The target is cytochrome c6: MRMLKALLSLFMVLLISGCGEEAVEGRWYAQAQVNRGKQVFVENCAECHGRSAQGAFNWRSPLDDGAYPPPPLNGSAHAWHHSFDTLMRTIDKGGIPVGGQMPAFEDKLSEGEKEAAIAYFQSQWDDRIYKAWLDRGGR

The starting binder is a nanobody, numbered sequentially along its chain: QLQLVESGGGLVQAGGSMRLSCAASGSSSPTKEGWHRQAPGKQRELVAAIRRDGTAYDDSVKGRFTISRDNTKNTVYLQMNSLKVEDTAVYYCARTTFRKFYFKGYWGQGTQVTVSS

Predicted structure:
């Protein structure tokens, strides 16, 4: 009777703990990365991109010097046109070279923090947009 | 109400130095500040930019020009060394602000820099 109770407890623990480490269905990221990514995004990105990654209200209107305001990253604009590697490089190097609006984060954020930030804003892409991203070679 | 006021332009001999200043007369938190220039018959072009994370320069001025910022005076400077005749232009300071999810750009009136041979 003691060994059977120990086996049932072990199986329950294994079943419960497996949910937080697996990728979200049909996505590359786990929910834990999305949760961490929200914190990273709010602390580092939301000042310009908004807490829900909605971007600047005037994002479609270039400034007089040709620069664009921060775009939406929530799937409603052009972020899904860029591969994961391009998104990572953009976070590393900042926006368009020389005089761009977005700062570089390669010396501020770890690899995992950058990945988590992407997971957060991609978690707001509906399944249609995410699939289109995959079909364009986004992974 | 934000106004940008440039000063420090004028006439200088080739090889000389000049310092431009851009004072902001309103309170705002800039996301980017910079200097552009427009030579006669040419498009306005970026010369130098400064953000919290660093500076950037056009290749034609790299090593000769230095952008810097004095937060206490809300002023941006452009130190121009080893000036060339081709640096002759109207220099405009610019500032970008972000507030309530709206980006806005501001320009100064411009200051003439003339480099004589």
């Amino acid at each position: 009777m003691r060994m059977l109770k120990a086996l049932l407890s072990l199986f329950m623990v294994l079943l419960i703990s497996g949910c937080g480490e697996e990728a979200v269905e049909g996505r590359w990221y786990a929910q834990a990365q999305v949760n961490r990514g929200k914190q990273v995004f709010v602390e580092n990105c939301a000042e310009c991109h908004g807490r829900s990654a909605q971007g600047a209200f005037n994002w479609r209107s270039p400034l007089d010097d040709g620069a664009y305001p921060p775009p939406p990253l929530n799937g409603s604009a052009h972020a899904w046109h860029h591969s994961f590697d391009t998104l990572m490089r953009t976070i590393d190097k900042g926006g368009i070279p020389v005089g761009g609006q977005m700062p570089a984060f390669e010396d501020k954020l770890s690899e995992g923090e950058k990945e988590a930030a992407i997971a957060y804003f991609q978690s707001q892409w509906d399944d249609r947009i995410y699939k289109a991203w995959l079909d364009r070679g986004g992974r | 109400q934000l106004q940008l006021v440039e000063s420090g332009g004028g006439l200088v001999q080739a090889g000389g130095s000049m310092r431009l200043s851009c004072a902001a007369s309103g309170s705002s938190s800039p996301t980017k500040e910079g200097w552009h220039r427009q030579a006669p018959g040419k498009q306005r072009e970026l010369v130098a930019a400064i953000r919290r994370d660093g500076t950037a320069y056009d290749d034609s001025v790299k090593g000769r020009f230095t952008i810097s910022r004095d937060n206490t005076k809300n002023t941006v400077y452009l130190q121009m060394n080893s000036l060339k005749v081709e640096d002759t232009a109207v220099y405009y300071c610019a500032r970008t602000t972000f507030r309530k999810f709206y980006f806005k750009g501001y320009w100064g009136q411009g200051t003439q820099v003339t480099v004589s041979s």

All structures and binding changes described here are computational predictions, not laboratory measurements.

## Mutant 1: positions 52 and 100

Introducing p.Arg52Lys in CDR2 and p.Lys100Gly in CDR3 lowers the binder's predicted affinity relative to the starting design, our first baseline. One mutation keeps a positive charge, while the other removes a charge and loosens the backbone. Neither design is placed reliably on the target, so contacts cannot explain the loss.

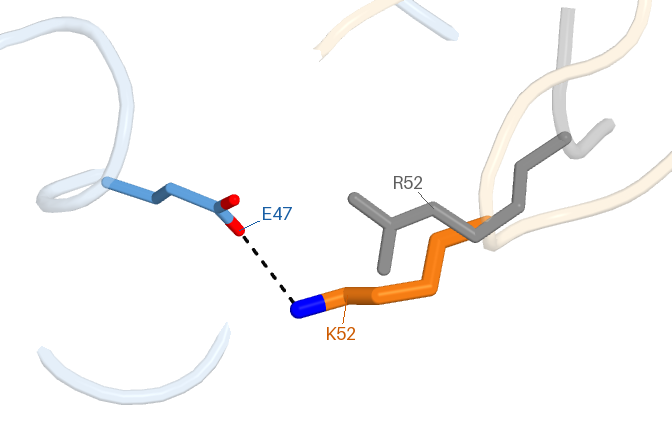
The p.Arg52Lys site near target Glu47, with the old side chain in gray, the new one in orange and the target in blue. Throughout, dashed lines are the polar contacts of just the one model drawn; the text goes by what most predictions agree on, which may be fewer bonds.

## Mutant 2: position 101

With p.Phe101Ile in CDR3, predicted binding comes out weaker than for the baseline. A flat aromatic ring gives way to a smaller, branched side chain, but both complexes are too uncertain to show what that costs. Phe101 stays.

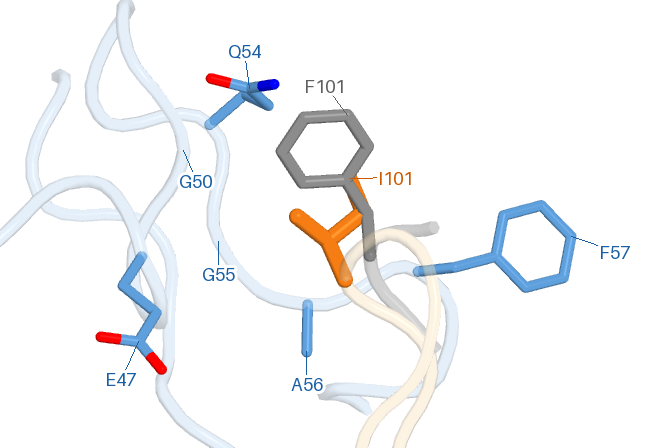
The p.Phe101Ile site with target Glu47, Gly50, Ala56 and Phe57.

## Mutant 3: position 54

The CDR2 mutation p.Gly54Ala is predicted to weaken binding and is set aside. Alanine adds a methyl group and restricts the backbone's shapes. Either could matter, though there are no dependable contacts to consult.

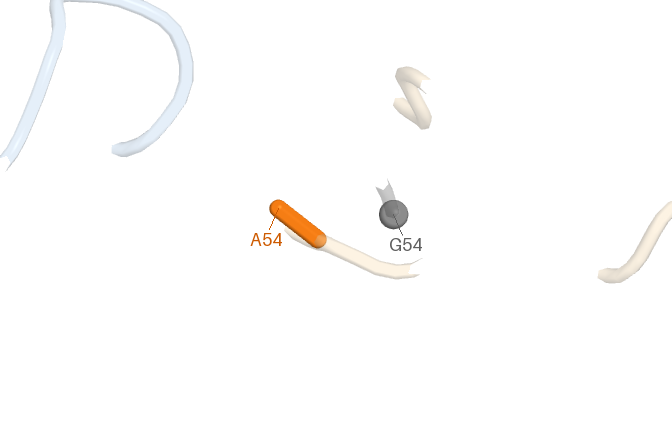
The p.Gly54Ala site, with no target residue near enough to draw.

## Mutant 4: positions 51 and 54

Introducing p.Arg51Tyr and p.Gly54Ala into CDR2 leaves predicted affinity about unchanged. Since Ala54 alone is unfavorable, Tyr51 may offset its cost, but the binding geometry is too uncertain to say how. The starting design remains the baseline.

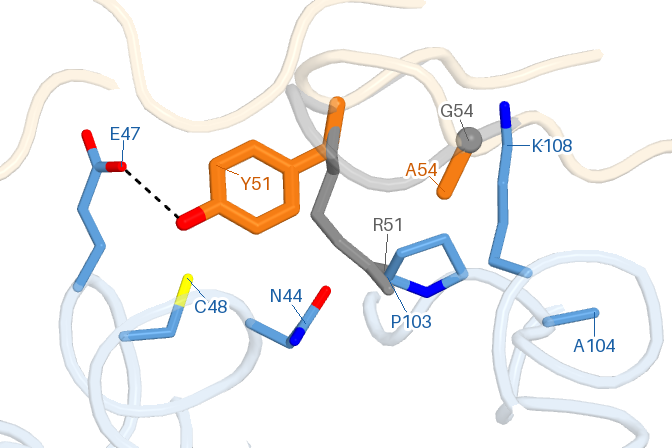
The p.Arg51Tyr and p.Gly54Ala sites with target Glu47, Cys48, Pro103 and Ala104, the old binder overlaid on the new pose.

## Mutant 5: tyrosine at 103

With p.Phe103Tyr in CDR3, computed binding is weaker than for the baseline, so Phe103 stays. Tyrosine adds a hydroxyl, which is costly to bury without a hydrogen-bond partner. That is only a possible reason, as neither design docks convincingly.

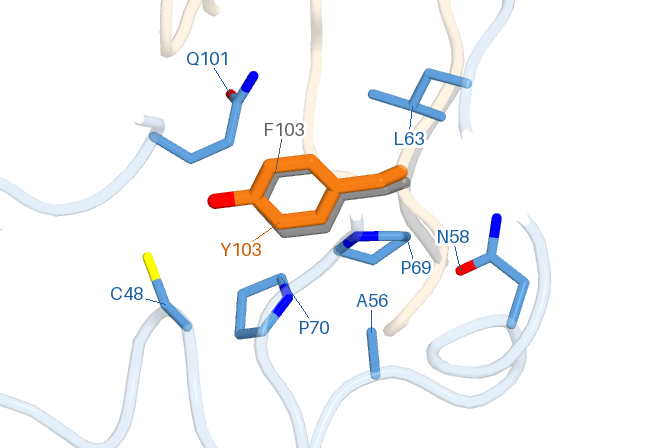
The p.Phe103Tyr site with target Asn58, Leu63, Pro69 and Pro70.

## Mutant 6: isoleucine at 103

In the screen, p.Phe103Ile is predicted to weaken binding and is dropped. Isoleucine is hydrophobic but has no ring, which suggests that hydrophobicity alone is not enough here. There are still no trustworthy contacts to check this against.

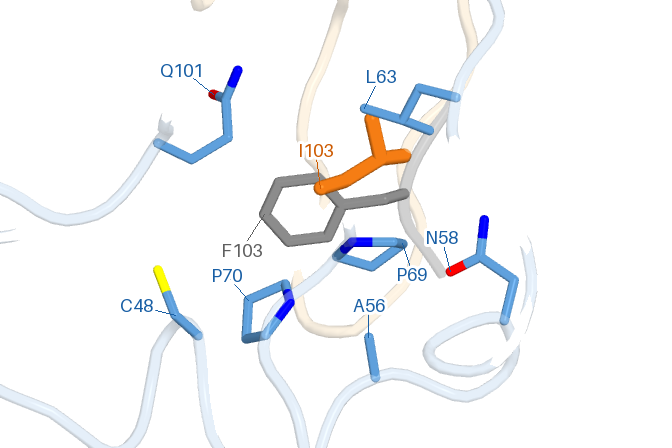
The p.Phe103Ile site with target Cys48, Ala56, Leu63 and Pro70.

## Mutant 7: position 98

Introducing p.Phe98Tyr into CDR3 increases predicted affinity. The binder, which has no reliable placement with Phe98, now adopts a defined one. Tyr98 lies against target Cys48, Ala56 and Pro70 and forms a hydrogen bond to the backbone of Cys48.

The added hydroxyl plausibly anchors the ring on this largely nonpolar patch. This mutant becomes the baseline.

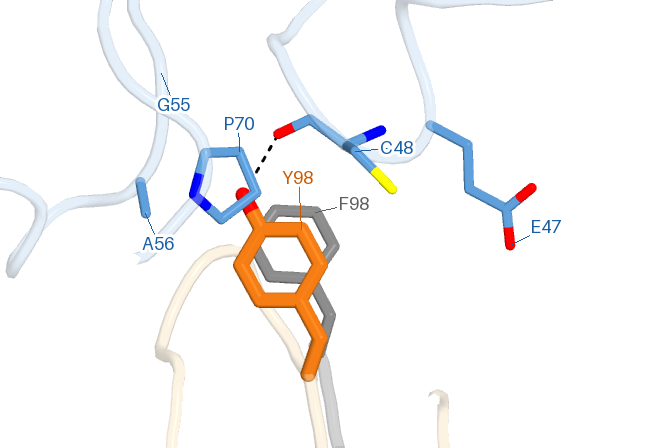
The p.Phe98Tyr site with target Glu47, Cys48, Ala56 and Pro70.

## Mutant 8: position 54 alongside Tyr98

With p.Gly54Ala, predicted binding comes out far weaker than for the new baseline. Binder Gly54 has no consistent contact with the target, yet replacing it costs the binder its defined placement. The effect may be indirect, through the shape of CDR2. Glycine stays.

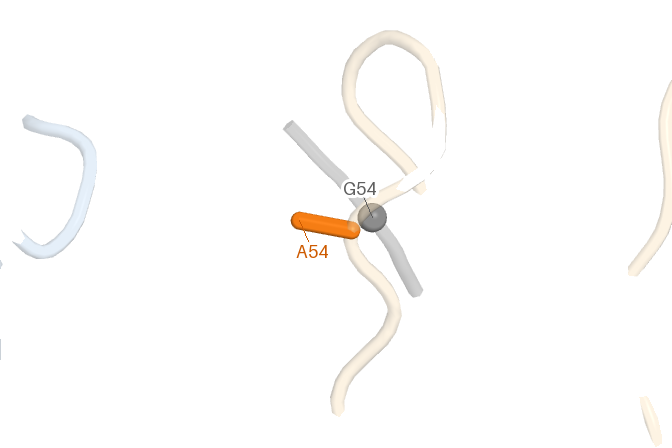
The p.Gly54Ala site, with no target residue within drawing distance.

## Mutant 9: threonine at 103

The mutation p.Phe103Thr is predicted to weaken binding greatly and is rejected. In the baseline, Phe103 rests against target Leu63, Tyr68, Pro69, Pro70 and Gln101, while its backbone hydrogen-bonds to target Asn58. The mutant has no clear binding mode, probably because small, polar threonine cannot cover that broad surface.

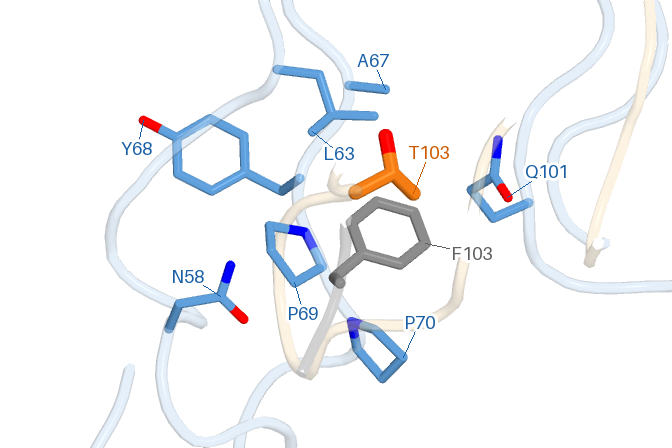
The p.Phe103Thr mutant overlaid on the earlier pose, with target Asn58, Leu63, Tyr68, Pro69 and Pro70.

## Mutant 10: positions 101 and 103

Introducing p.Phe101Glu and p.Phe103His sharply decreases predicted affinity, and neither is kept. In the baseline, Phe101 contacts target Gly50 and Phe57 and shares a backbone-to-backbone hydrogen bond with Phe57, while Phe103 covers the target's leucine and proline patch.

The mutant cannot be placed reliably. Charged or polar groups likely suit these surfaces poorly, although the two effects cannot be separated.

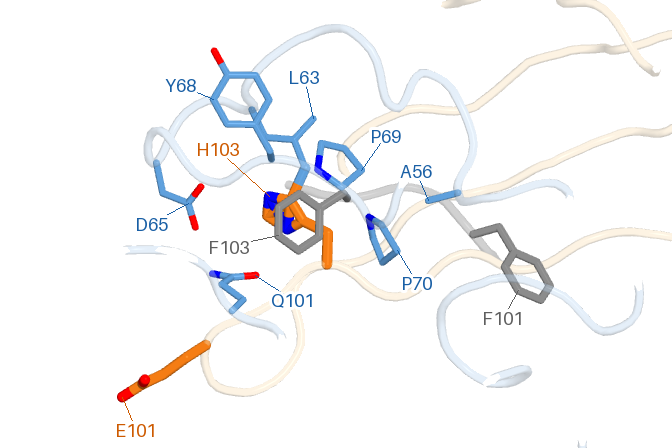
The p.Phe101Glu and p.Phe103His sites with target Ala56, Leu63, Pro69 and Pro70.

## Mutant 11: positions 98 and 105

With p.Tyr98Phe and p.Gly105Val in CDR3, modelled binding comes out stronger than for the baseline. Binder residue 98 gives up its hydrogen bond and its contacts with target Cys48, Ala56 and Pro70, and sits against target Glu47 instead. Where Gly105 only grazes target Leu63, Val105 packs against both Leu63 and Asp65.

Elsewhere, binder Lys32 gains a salt bridge to target Asp65, binder Asp53 a hydrogen bond to the target Ala104 backbone, and binder Ala56 a contact with target Val98. Binder Arg51, Thr96 and Phe103 lose interactions with target Ile96, Gln101 and Tyr68, respectively.

Because position 98 has reverted, this mutant differs from the start only by Val105, which therefore accounts for the gain over that design. Valine probably supplies nonpolar surface and stiffens the loop. This is the new baseline.

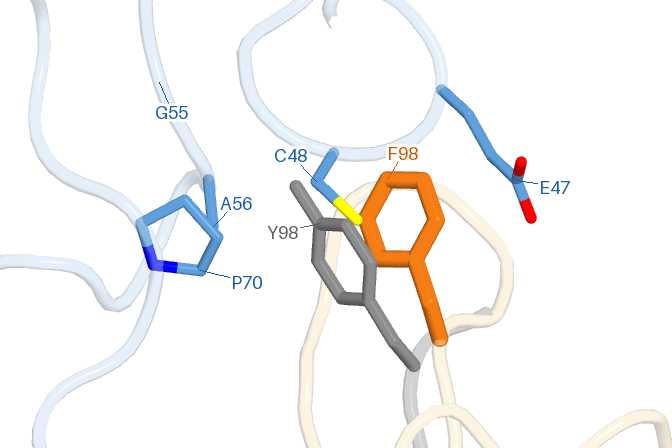
The p.Tyr98Phe site with target Glu47, Cys48, Ala56 and Pro70.

## Mutant 12: position 56

In the screen, p.Ala56Gly in CDR2 is predicted to strengthen binding and joins the baseline. Binder Ala56 presses on target Val98, whereas glycine only brushes Pro97 and Val98. Meanwhile, binder Arg51 gains hydrogen bonds to the backbones of target Gly95 and Ile96.

Removing the methyl may let CDR2 settle so that the arginine reaches these partners. Giving up one contact can pay if a neighbor gains better ones.

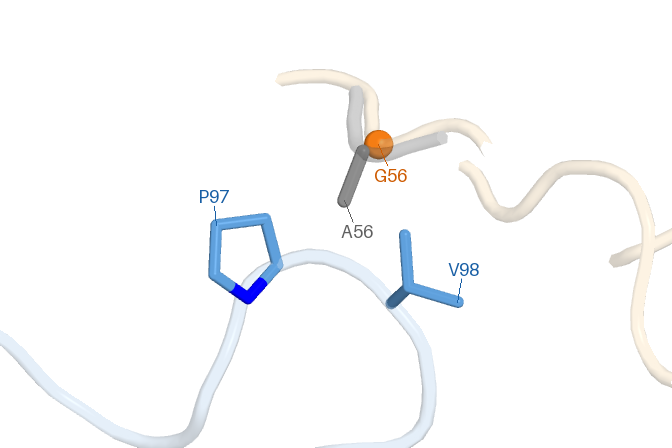
The binder's p.Ala56Gly site with target Pro97 and Val98.

## Mutant 13: tryptophan at 103

Introducing p.Phe103Trp raises predicted affinity, and the mutation is carried forward. Tryptophan keeps phenylalanine's contacts with target Cys48, Ala56, Leu63, Pro69 and Pro70, as well as the hydrogen bond from its own backbone to Asn58. It also reaches target Gln101.

Together with the earlier substitutions, this suggests that the patch favors a broad, mostly nonpolar aromatic face. Size alone seems insufficient, given the result for tyrosine in the starting design.

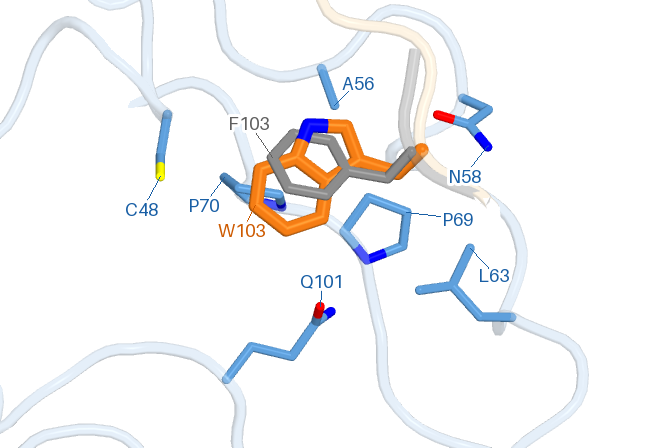
The p.Phe103Trp site with target Cys48, Ala56, Leu63, Pro69, Pro70 and Gln101.

## Mutant 14: positions 32 and 52

With p.Lys32Leu in CDR1 and p.Arg52Lys, predicted binding is far weaker than for the baseline, and both are discarded. Beforehand, Lys32 forms a salt bridge with target Asp65 and a hydrogen bond to the target Gly99 backbone, while Arg52 pairs with target Glu47. Afterward, the binder has no dependable placement.

Leucine can make neither of Lys32's polar interactions, and lysine lacks arginine's forked hydrogen-bonding tip. Either mutation, or both, could be responsible.

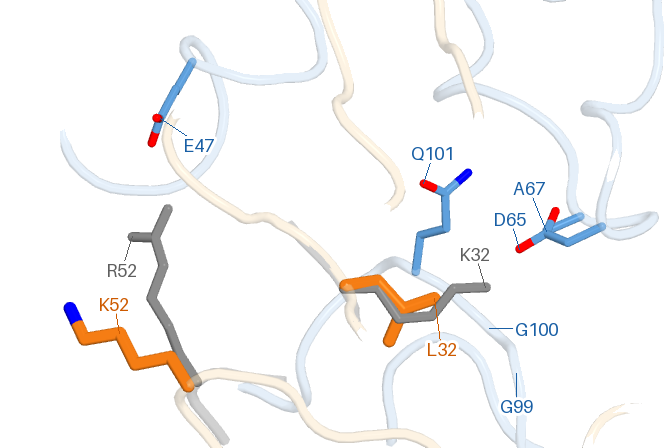
The p.Lys32Leu and p.Arg52Lys mutant overlaid on the earlier pose, with target Glu47, Asp65 and Gly99.

## Mutant 15: positions 52 and 101

Together, p.Arg52Lys and p.Phe101Ile are predicted to weaken binding greatly, so the baseline stands. Despite keeping its charge, residue 52 loses the salt bridge to target Glu47 and finds no stable partner. Ile101 retains the backbone hydrogen bond with target Phe57 but trades the ring's packing on target Cys48, Gly50 and Phe57 for contact with Ala56.

Binder Tyr102 gains contact with target Phe57, and binder Asp53 stops packing against target Ala104. Both mutations may contribute, and p.Phe101Ile is already unfavorable alone in mutant 2.

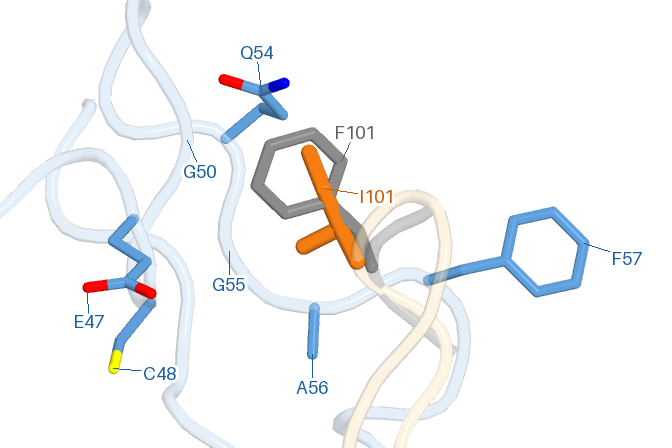
The p.Phe101Ile site with target Cys48, Gly50, Ala56 and Phe57.

## Mutant 16: position 105

Introducing p.Val105Lys causes a large drop in predicted affinity. Val105 sits against target Leu63 and Asp65, whereas the lysine mutant has no well-defined binding mode. A nearby aspartate does not guarantee a useful salt bridge, and compact nonpolar packing appears to matter more here. Valine stays.

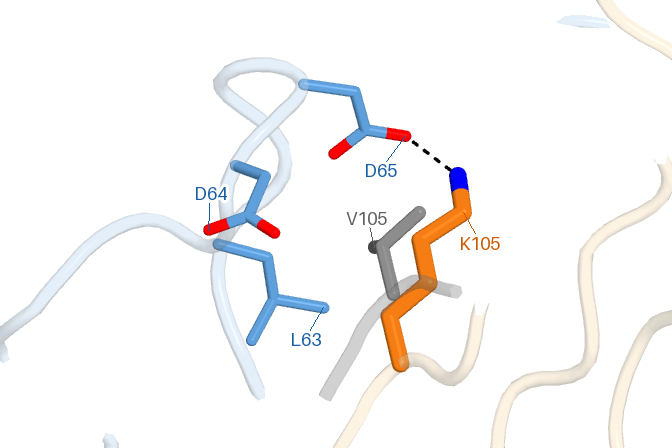
The p.Val105Lys site with target Leu63, Asp64 and Asp65.

## Mutant 17: position 54 alongside Gly56

With p.Gly54Ala, computed binding comes out weaker than for the baseline, and the mutation is not kept. Unlike glycine, which has no steady partner, alanine touches target Ile96. Binder Arg51 and Tyr102 also gain contacts with target Pro103 and Phe57, respectively.

However, Arg51 loses its hydrogen bonds to the target Gly95 and Gly100 backbones, and binder Leu46 loses contact with target Val98. Alanine may reshape CDR2 at a cost that the new packing does not repay.

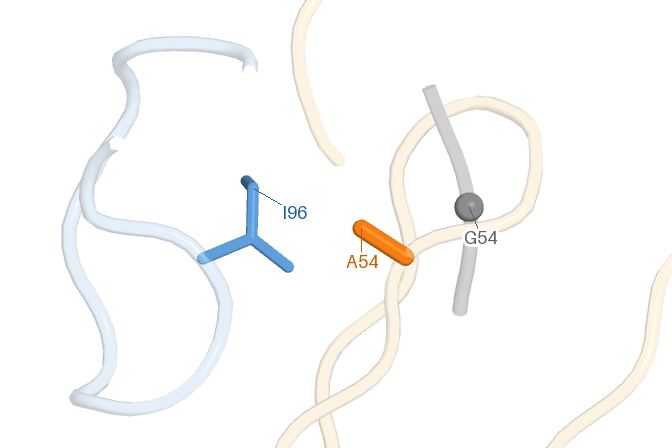
The p.Gly54Ala site with target Ile96.

## What the predictions favor

The best design is mutant 13, which carries p.Ala56Gly, p.Phe103Trp and p.Gly105Val: QLQLVESGGGLVQAGGSMRLSCAASGSSSPTKEGWHRQAPGKQRELVAAIRRDGTGYDDSVKGRFTISRDNTKNTVYLQMNSLKVEDTAVYYCARTTFRKFYWKVYWGQGTQVTVSS

Its predicted binding is far stronger than that of the start, although the modelled interface is only moderately confident.

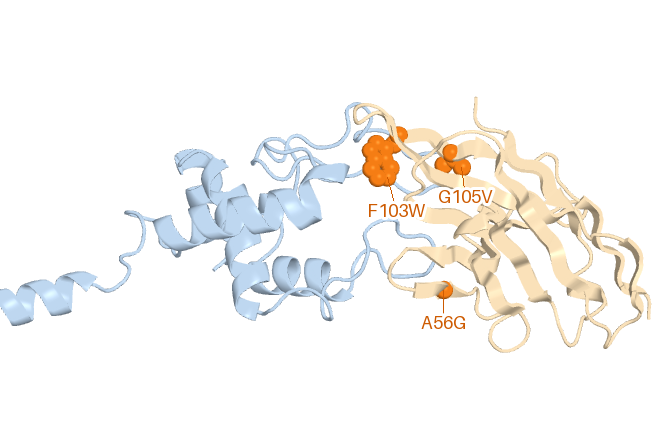
The whole complex, with the target in pale blue, the binder in pale orange and the side chains that differ from the start as orange spheres.

In CDR3, the predictions favor aromatic and compact nonpolar side chains. Trp103 covers the target patch around Leu63, Pro69 and Pro70, Phe101 lies against target Cys48, Gly50 and Phe57, and Val105 meets target Leu63 and Asp65. Binder Phe98 and Tyr102, with framework residues Leu46 and Trp107, add further packing.

Around this core, the favored design uses charged side chains. Binder Lys32 and Arg52 pair with target Asp65 and Glu47, respectively. Binder Arg51 hydrogen-bonds to the target backbone at Gly95, Gly100 and Met102, and Asp53 does so at Ala104. None of these four binder residues is mutated alone, so their individual importance is less certain.

The predictions also favor glycine at binder positions 54 and 56, probably to let CDR2 fit. They disfavor smaller or more polar side chains at 103, loss of the ring at 101 and lysine at 105, and every combination containing p.Arg52Lys fares worse than its baseline.